Engineer: The target is the DUF7320 domain-containing protein from Muldoonvirus: MITDKSFTIEEFAQKSNQLIQEVVKRMNERNERVTIQVERTGFAQYDIIAQEQGFTYGVTISRQKDGRVTTNRFYGA

The starting antibody Fv, numbered sequentially along each chain, is: VH: QVQLQESGPGLVAPSQSLSITCTVSGFSLTKYAINWVRQPPGKGLEWLGMILVNGTASYNSALKSRLSISKDNSKSQVFLKMNSLHTDDTARYYCARAMDRKKEYWGQGTTLTVSS VL: DIVLTQSPASLSASVGETVTITCRASGNINKNLAWYQQKQGKSPQLLVYYASRLLDGVPSRFSGSGSGTQYSLKINSLQPEDFGSYYCQHRENYTLTFGGGTKLEIK

Predicted structure:
């Protein structure tokens, strides 16, 4: 997780593909085979969505107001 | 064209067992998990358990000793079994397919009445 | 074991009003909260997941919010078809629970 470094909006935009690929790699390690969908859900926010044992789950990558990038795991219903 | 349909006995005496079948179409049980939920008359929703793609199940801890969920992928059927029925088990029983990114699907539910 | 407490238990409001329903979790659920609508005699329908994500086809007058232990569903400009019961729901891994429900009646 990149939680201690502050990114400018431009730095986040340049790094977003790398951050997404890192999350996708970890999600693939967790599951045998998943269909992964990446969706931009805000100006500086991406959802990476997969299935796990028949349920939707995902990771949100967000740039916070202080410039730190967070990742949060979420579950679909 | 996704559909789930519950079928069960309707009326059962106390102390007996319940068996309800959820028959699904328009999707595969090898790709989606299925939840079981019940609703007593005039009351809220209560989660009973779920069955995962790999065939393992997870249960509401308060009911776990009386519940069993299984499935037959080839018949597109999921089975809910509940033992030692009480009148408090009177409810509408639903099966529901876990959401994909866009939609979740529920059956219409089937009513079970536990009465002597 | 997470317990979800909804309030109010029932609510009456007029068409055109804005209402807010709340759900409090017994511990931090990190936005893993969904909202369901159930109309009389019908199966529940999912409206919101991950606290604020609306499903496709859900009217934009619905909005979800919250973090930590406090969550809300807001309905702007209430319509006649919005009456019914609303449930919050939490799932983490393979464990799921519902709140007690809120009955919304339209005057």
């Amino acid at each position: 997780m990149i939680t201690d470094k502050s990114f400018t909006i431009e730095e986040f935009a340049q790094k977003s593909n790398q951050l997404i690929q890192e999350v996708v790699k970890r999600m693939n390690e967790r599951n045998e085979r998943v269909t992964i969908q990446v969706e931009r859900t805000g100006f500086a926010q991406y959802d990476i969505i997969a299935q796990e044992q028949g349920f939707t789950y995902g990771v949100t990558i967000s740039r916070q107001k202080d410039g730190r990038v967070t990742t949060n795991r979420f579950y679909g219903a | 064209q996704v559909q789930l349909q519950e079928s069960g006995p309707g009326l059962v005496a106390p102390s007996q067992s319940l068996s309800i079948t959820c028959t699904v179409s328009g999707f595969s049980l090898t790709k989606y998990a299925i939840n079981w939920v019940r609703q007593p008359p005039g009351k809220g929703l209560e989660w009973l358990g779920m069955i995962l793609v790999n065939g393992t199940a997870s249960y509401n801890s308060a009911l776990k000793s009386r519940l069993s969920i299984s499935k037959d992928n080839s018949k597109s059927q999921v089975f809910l079994k509940m033992n030692s029925l009480h009148t408090d088990d009177t409810a509408r029983y639903y099966c529901a397919r876990a959401m994909d990114r866009k939609k979740e699907y529920w059956g219409q539910g089937t009513t079970l009445t536990v009465s002597s | 074991d997470i317990v979800l407490t909804q309030s109010p238990a029932s609510l009456s409001a007029s068409v055109g009003e804005t209402v807010t329903i709340t759900c409090r979790a017994s511990g931090n659920i990190n936005k893993n909260l969904a909202w369901y609508q159930q109309k009389q005699g019908k199966s529940p329908q999912l409206l919101v997941y991950y606290a604020s994500r609306l499903l496709d086809g859900v009217p934009s007058r619905f909005s979800g919010s919250g973090s930590g232990t406090q969550y809300s569903l807001k309905i702007n400009s209430l319509q006649p078809e919005d009456f019914g019961s609303y449930y919050c729901q939490h799932r983490e891994n393979y464990t799921l629970t519902f709140g007690g429900g809120t009955k919304l009646e339209i005057k």

Analyst: All structures and outcomes here come from computation rather than measurement.

Engineer: Is heavy-chain A33G + light-chain L96F tolerated without loss of affinity? A33, in CDR-H1, contacts target G54 and F55, while L96, in CDR-L3, has no steady partner.

Analyst: Yes, and predicted affinity even improves, making this the working design. G33 keeps a backbone hydrogen bond to target G54, F96 reaches target A77, and light-chain Y94 gains hydrogen bonds to target E52. Trimming one side chain and enlarging the other may improve the fit.

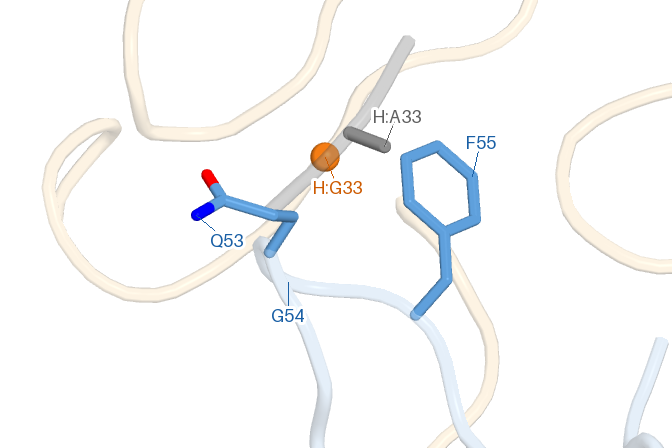
Heavy-chain A33G beside target Q53, G54 and F55, with the old side chain gray, the new orange and the target blue. These views use one predicted model apiece and draw its polar contacts as dashes; some don't hold up in repeat predictions, and the text doesn't count them.

Engineer: How would you describe the impact of light-chain Y50T+R91Y? Y50, in CDR-L2, lies against target T60 and F74. R91 contacts target F55 and Y75 and hydrogen-bonds to the target backbone at T56 and G76.

Analyst: Strongly negative, most likely. No reliable binding arrangement emerges. Tyrosine probably cannot reproduce arginine's reach as a hydrogen-bond donor, though either mutation could be responsible.

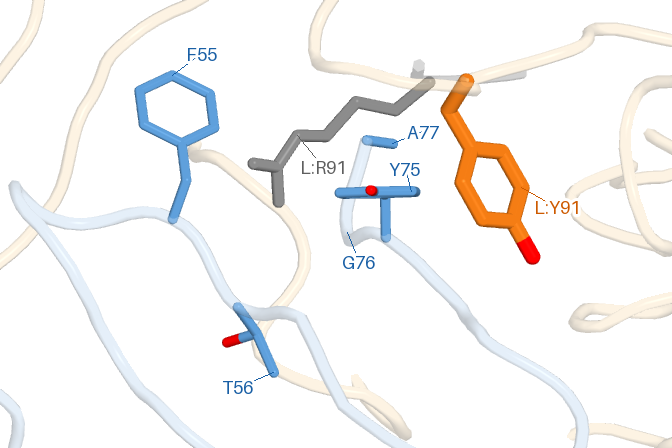
Light-chain R91Y with target F55, T56, Y75 and G76.

Engineer: What would you expect from heavy-chain I51Y+D100N? I51, in CDR-H2, grazes target F55, and D100, in CDR-H3, grazes target Q51 and T56.

Analyst: Expect much weaker binding. The mutant cannot be placed confidently, which such marginal contacts do not explain.

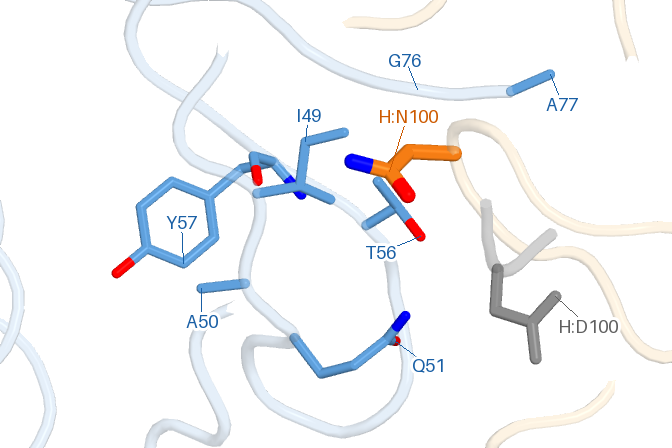
Heavy-chain D100N overlaid on the earlier pose, near target Q51 and T56.

Engineer: Is heavy-chain V53A+N54G tolerated? Both CDR-H2 residues touch target Q53 and form backbone hydrogen bonds with it.

Analyst: No, predicted affinity falls sharply. The antibody sits differently, with A53 against target F74 and its G54 hydrogen-bonded to target Q45. The original pair may hold this loop in register.

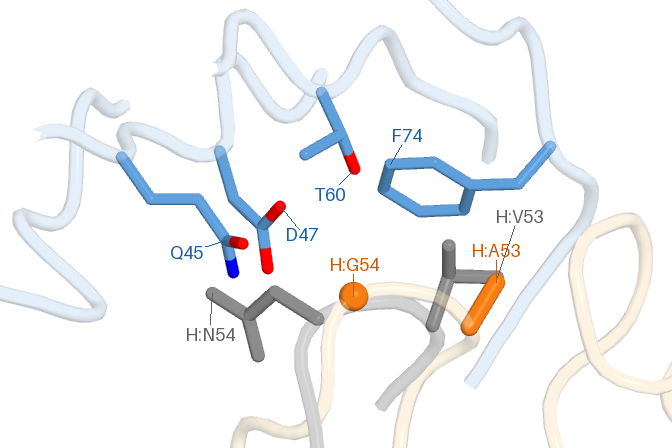
Heavy-chain V53A+N54G near target Q45 and F74, with the old binder overlaid on the new pose.

Engineer: What is the impact of heavy-chain I34T? The isoleucine only brushes target F55.

Analyst: Negligible, most likely, and it is not carried forward. Threonine is equally peripheral, which may explain the indifference, although heavy-chain Y32 now meets target Q51.

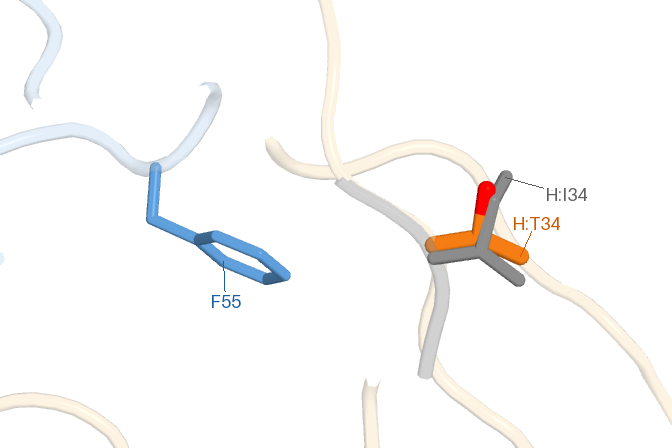
Heavy-chain I34T beside target F55.

Engineer: What would you expect from heavy-chain V53Q alone, replacing the valine against target Q53?

Analyst: Expect far weaker binding. The glutamine holds no steady contact, losing even the backbone hydrogen bond. A compact, branched side chain probably supports the loop better.

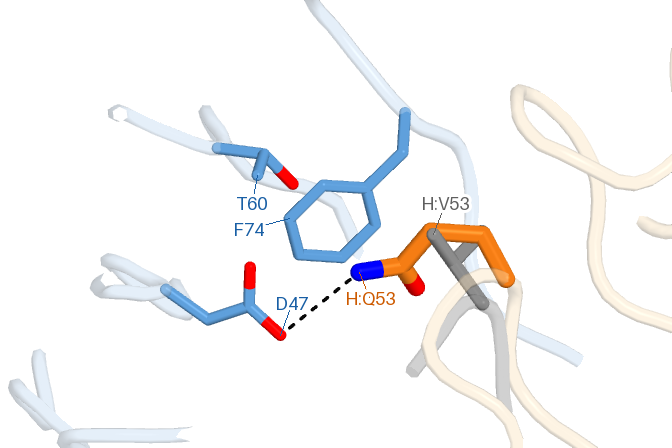
Heavy-chain V53Q with target D47, T60 and F74, the old binder overlaid on the new pose.

Engineer: Is heavy-chain N35D+V53N + light-chain R53I tolerated? N35 skims target F55, and V53 pairs with target Q53. R53 touches target T41, hydrogen-bonds to target T60 and forms a salt bridge with target D47.

Analyst: No, much of the predicted affinity is lost, and no dependable pose appears. Isoleucine cannot form the salt bridge, but replacing the valine could be damaging enough.

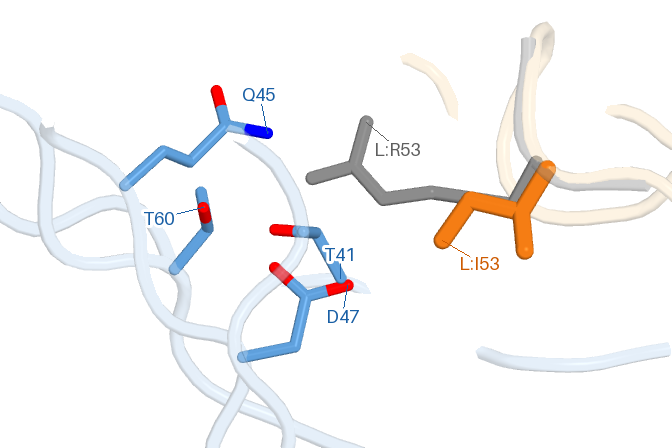
Light-chain R53I overlaid on the earlier pose, near target T41, D47 and T60.

Engineer: How would light-chain N32L+R53H affect binding? N32, in CDR-L1, hydrogen-bonds to the backbone of target Y75, and R53 makes that salt bridge.

Analyst: Very negatively, most likely. L32 trades its hydrogen bond for packing against target F74 and Y75, and H53 manages only a hydrogen bond to target D47. Shorter, mostly neutral histidine probably suits that acidic site poorly.

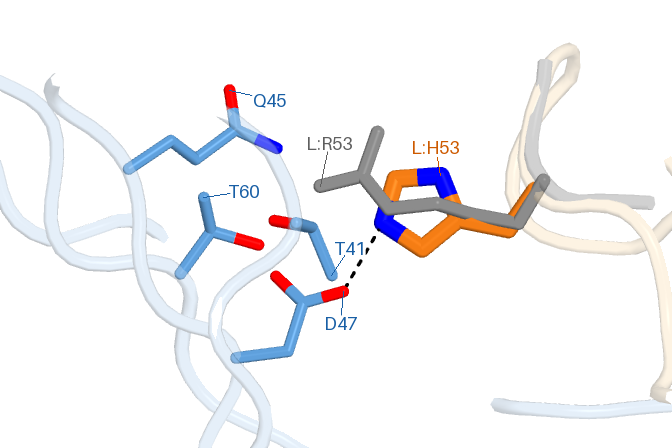
Light-chain R53H with target T41, Q45, D47 and T60.

Engineer: What would you expect from light-chain N93G? This CDR-L3 asparagine hydrogen-bonds to target Y75.

Analyst: Expect stronger binding, and this becomes the working design. G93 hardly reaches target Y75, but heavy-chain K102 gains a salt bridge to target E39. Glycine's flexibility may let the interface settle, outweighing the lost bond.

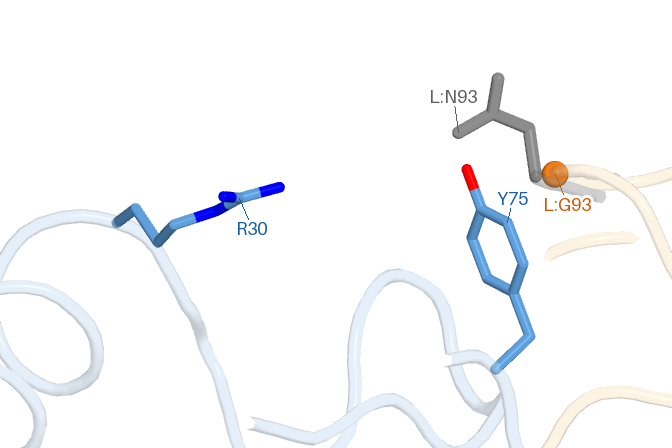
Light-chain N93G with target R30 and Y75.

Engineer: Is heavy-chain Y32Q+D100Y + light-chain A51T tolerated? Y32 grazes target G54, D100 grazes target Q51 and T56, and A51 has no steady contact.

Analyst: Yes, and modelled affinity even improves, so all three join the working design. Y100 rests on target Q51, Q32 stays marginal, and T51 remains without a partner. Light-chain R53 adds a hydrogen bond to target Q45, and light-chain R91 gains packing against target F55. The broad tyrosine ring plausibly helps, but its share is not isolated.

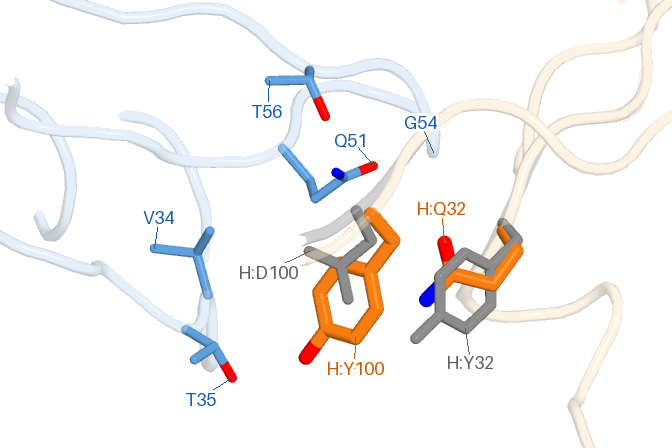
Heavy-chain Y32Q+D100Y near target Q51, G54 and T56.

Engineer: How would you describe the impact of heavy-chain A98V? This CDR-H3 alanine sits against target F55.

Analyst: Severely negative, most likely. No convincing complex forms, perhaps because there is no room for a branched side chain beside that ring.

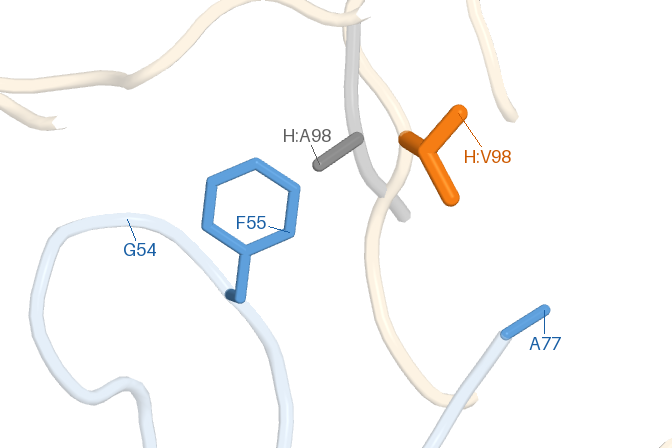
Heavy-chain A98V overlaid on the earlier pose, near target G54, F55 and A77.

Engineer: What would you expect from heavy-chain G33A+N54L? G33 bonds to the backbone of target G54, and N54 engages target Q53.

Analyst: Expect much weaker binding. A33 touches target G54 without the hydrogen bond, while L54 preserves asparagine's contacts. Light-chain Y50, R53 and Y94 also lose contacts, suggesting a shift across the interface.

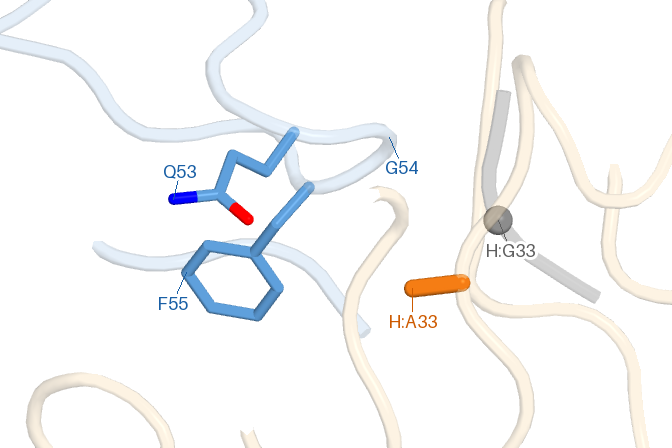
Heavy-chain G33A beside target Q53, G54 and F55.

Engineer: Is heavy-chain L52F + light-chain Y49W tolerated? L52 leans on target Q53, and framework residue Y49 on target F74.

Analyst: No, computed affinity drops steeply. F52 additionally reaches target F55, and W49 target G76, but contacts elsewhere with target Q37, Q45 and Y75 disappear. The larger rings may push neighbouring loops away.

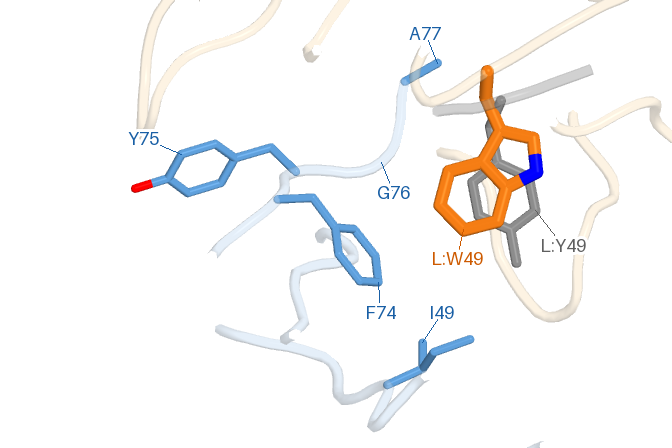
Light-chain Y49W with target F74, Y75 and G76.

Engineer: What is the impact of heavy-chain Q32Y+G33A+V53A? Q32 skims target Q51 and G54, while G33 and V53 pair with the backbone of target G54 and Q53.

Analyst: Strongly negative, most likely. Both alanines keep the backbone bonds, A33 presses on target G54, and Y32 remains peripheral. Other contacts come and go, without clearly explaining so large a drop.

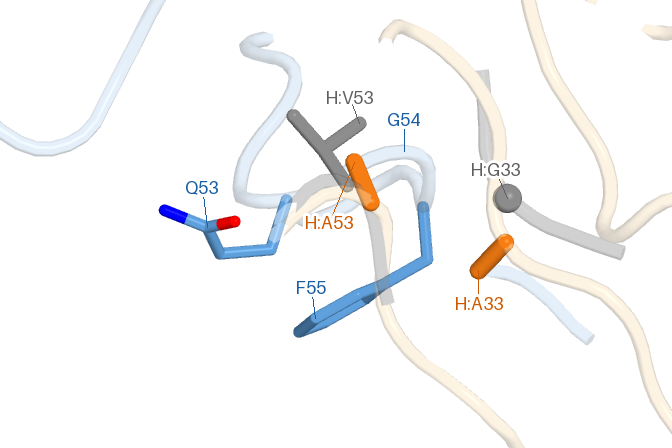
Heavy-chain G33A+V53A beside target Q53, G54 and F55.

Engineer: What would you expect from heavy-chain A98L + light-chain R91S? Both original residues contact target F55, and R91 also bonds to the target backbone.

Analyst: Expect far weaker binding, with no trustworthy pose. Leucine may crowd the site, as valine might, and serine is probably too short to replace arginine.

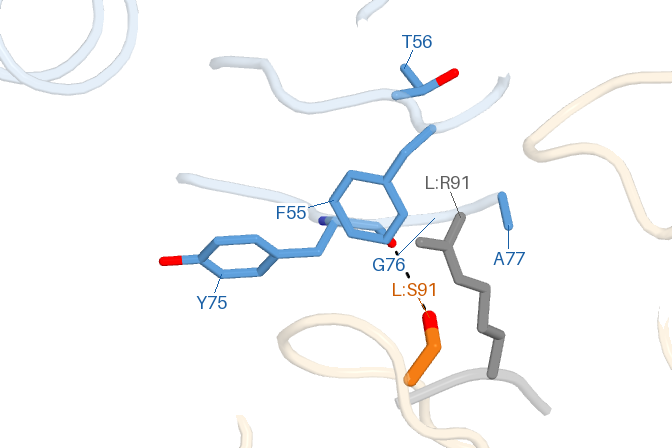
Light-chain R91S with target F55, T56, Y75 and G76.

Engineer: Is heavy-chain G33N + light-chain Y50F+F96L tolerated? G33 bonds to target G54, Y50 covers target T60 and F74, and F96 meets target A77.

Analyst: No, predicted affinity is greatly reduced. N33 hydrogen-bonds to the backbone of target Q53, while heavy-chain V53 and N54 lose their bonds to that residue. F50 exchanges target T60 for Y75, and L96 loses contact. Asparagine may displace CDR-H2, though the other mutations could contribute.

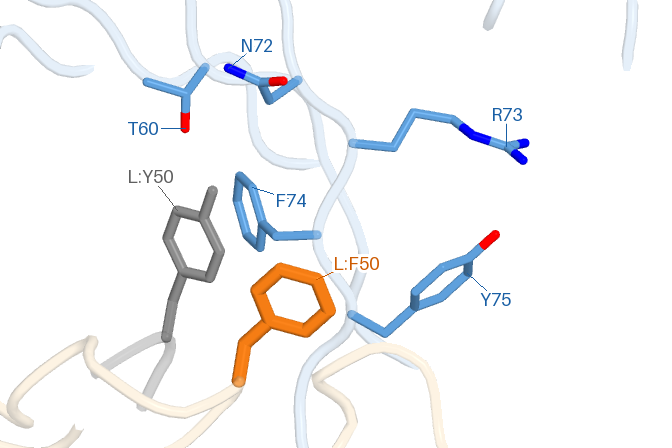
Light-chain Y50F with target T60, F74 and Y75.

Engineer: How would light-chain Y50I+G93R affect binding? Y50 contacts target T60 and F74, and G93 only brushes target Y75.

Analyst: Negatively, most likely. I50 retains only target F74. R93 contacts target Y75 and forms a salt bridge with target E52, but light-chain Y94 loses its bond to that residue's backbone and its contact with target Q53. The new charge pair apparently cannot offset the losses.

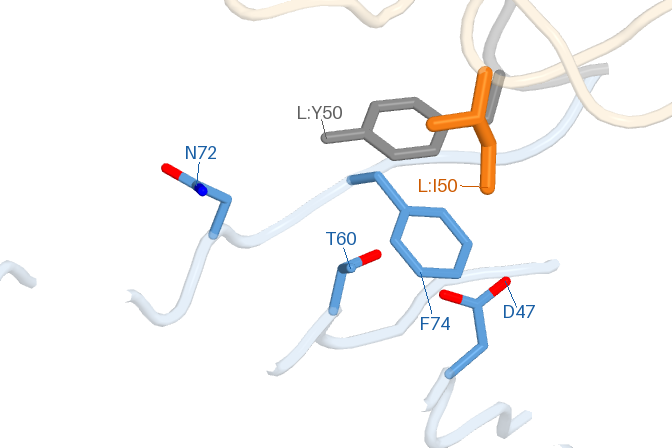
Light-chain Y50I with target D47, T60, N72 and F74.

Engineer: What would you expect from light-chain R91F+E92V? R91 combines packing with hydrogen bonds to the backbone of target T56 and G76, while E92 grazes target Y75.

Analyst: Expect much weaker binding. F91 contacts target F55, Y75, G76 and A77, and V92 meets target Y75, but arginine's hydrogen bonds are gone. Hydrophobic contact probably cannot replace them, consistent with the tyrosine and serine mutants, although each carries a second mutation.

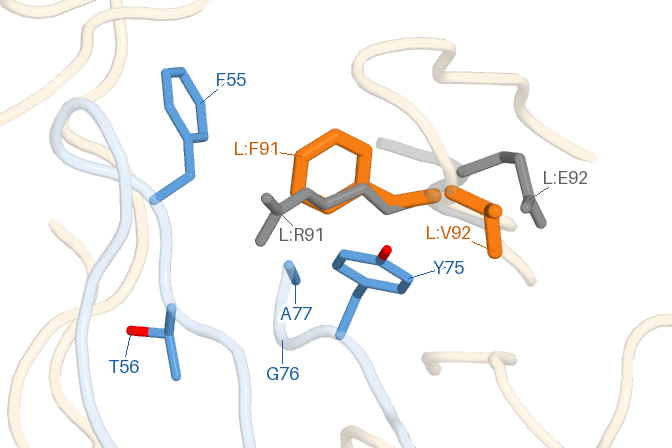
Light-chain R91F+E92V with target F55, T56, Y75, G76 and A77.

Engineer: Which design is best overall?

Analyst: The working design with heavy-chain Y32Q+A33G+D100Y and light-chain A51T+N93G+L96F. It has a confidently modelled interface and is predicted to bind far better than the start: VH: QVQLQESGPGLVAPSQSLSITCTVSGFSLTKQGINWVRQPPGKGLEWLGMILVNGTASYNSALKSRLSISKDNSKSQVFLKMNSLHTDDTARYYCARAMYRKKEYWGQGTTLTVSS VL: DIVLTQSPASLSASVGETVTITCRASGNINKNLAWYQQKQGKSPQLLVYYTSRLLDGVPSRFSGSGSGTQYSLKINSLQPEDFGSYYCQHREGYTFTFGGGTKLEIK

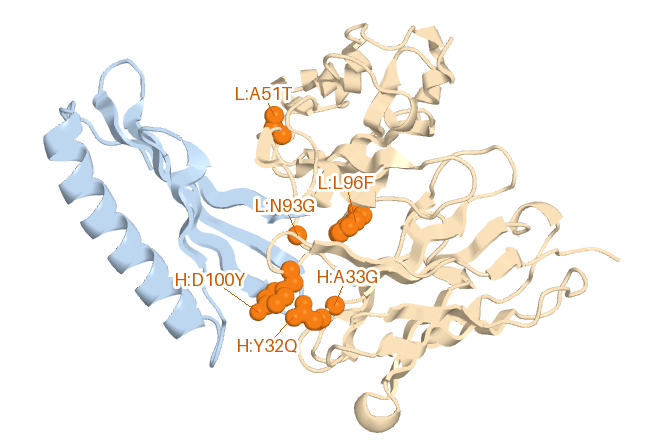
The final complex, with the target pale blue, the binder pale orange and side chains that differ from the start as orange spheres.

Engineer: What does this target want from a binder?

Analyst: The predictions favor a close fit around target Q53, G54 and F55. On the heavy chain, that means small G33 and A98, hydrophobic M50 and L52, and V53 and N54 making backbone hydrogen bonds. Aromatic heavy-chain Y100 covers target Q51.

They also favor long, positive side chains: light-chain R91 for the backbone of target T56 and G76, light-chain R53 for target D47, and heavy-chain K102 for target E39. Light-chain aromatics supply packing, with Y49 and Y50 on target F74, Y94 on target Q53 and F55, and F96 on target A77. Glycine suits light-chain position 93.

The clearest things to avoid are enlarging heavy-chain A98 and replacing heavy-chain V53. Combined mutants also argue against losing either light-chain arginine or adding bulk at the expense of existing hydrogen bonds.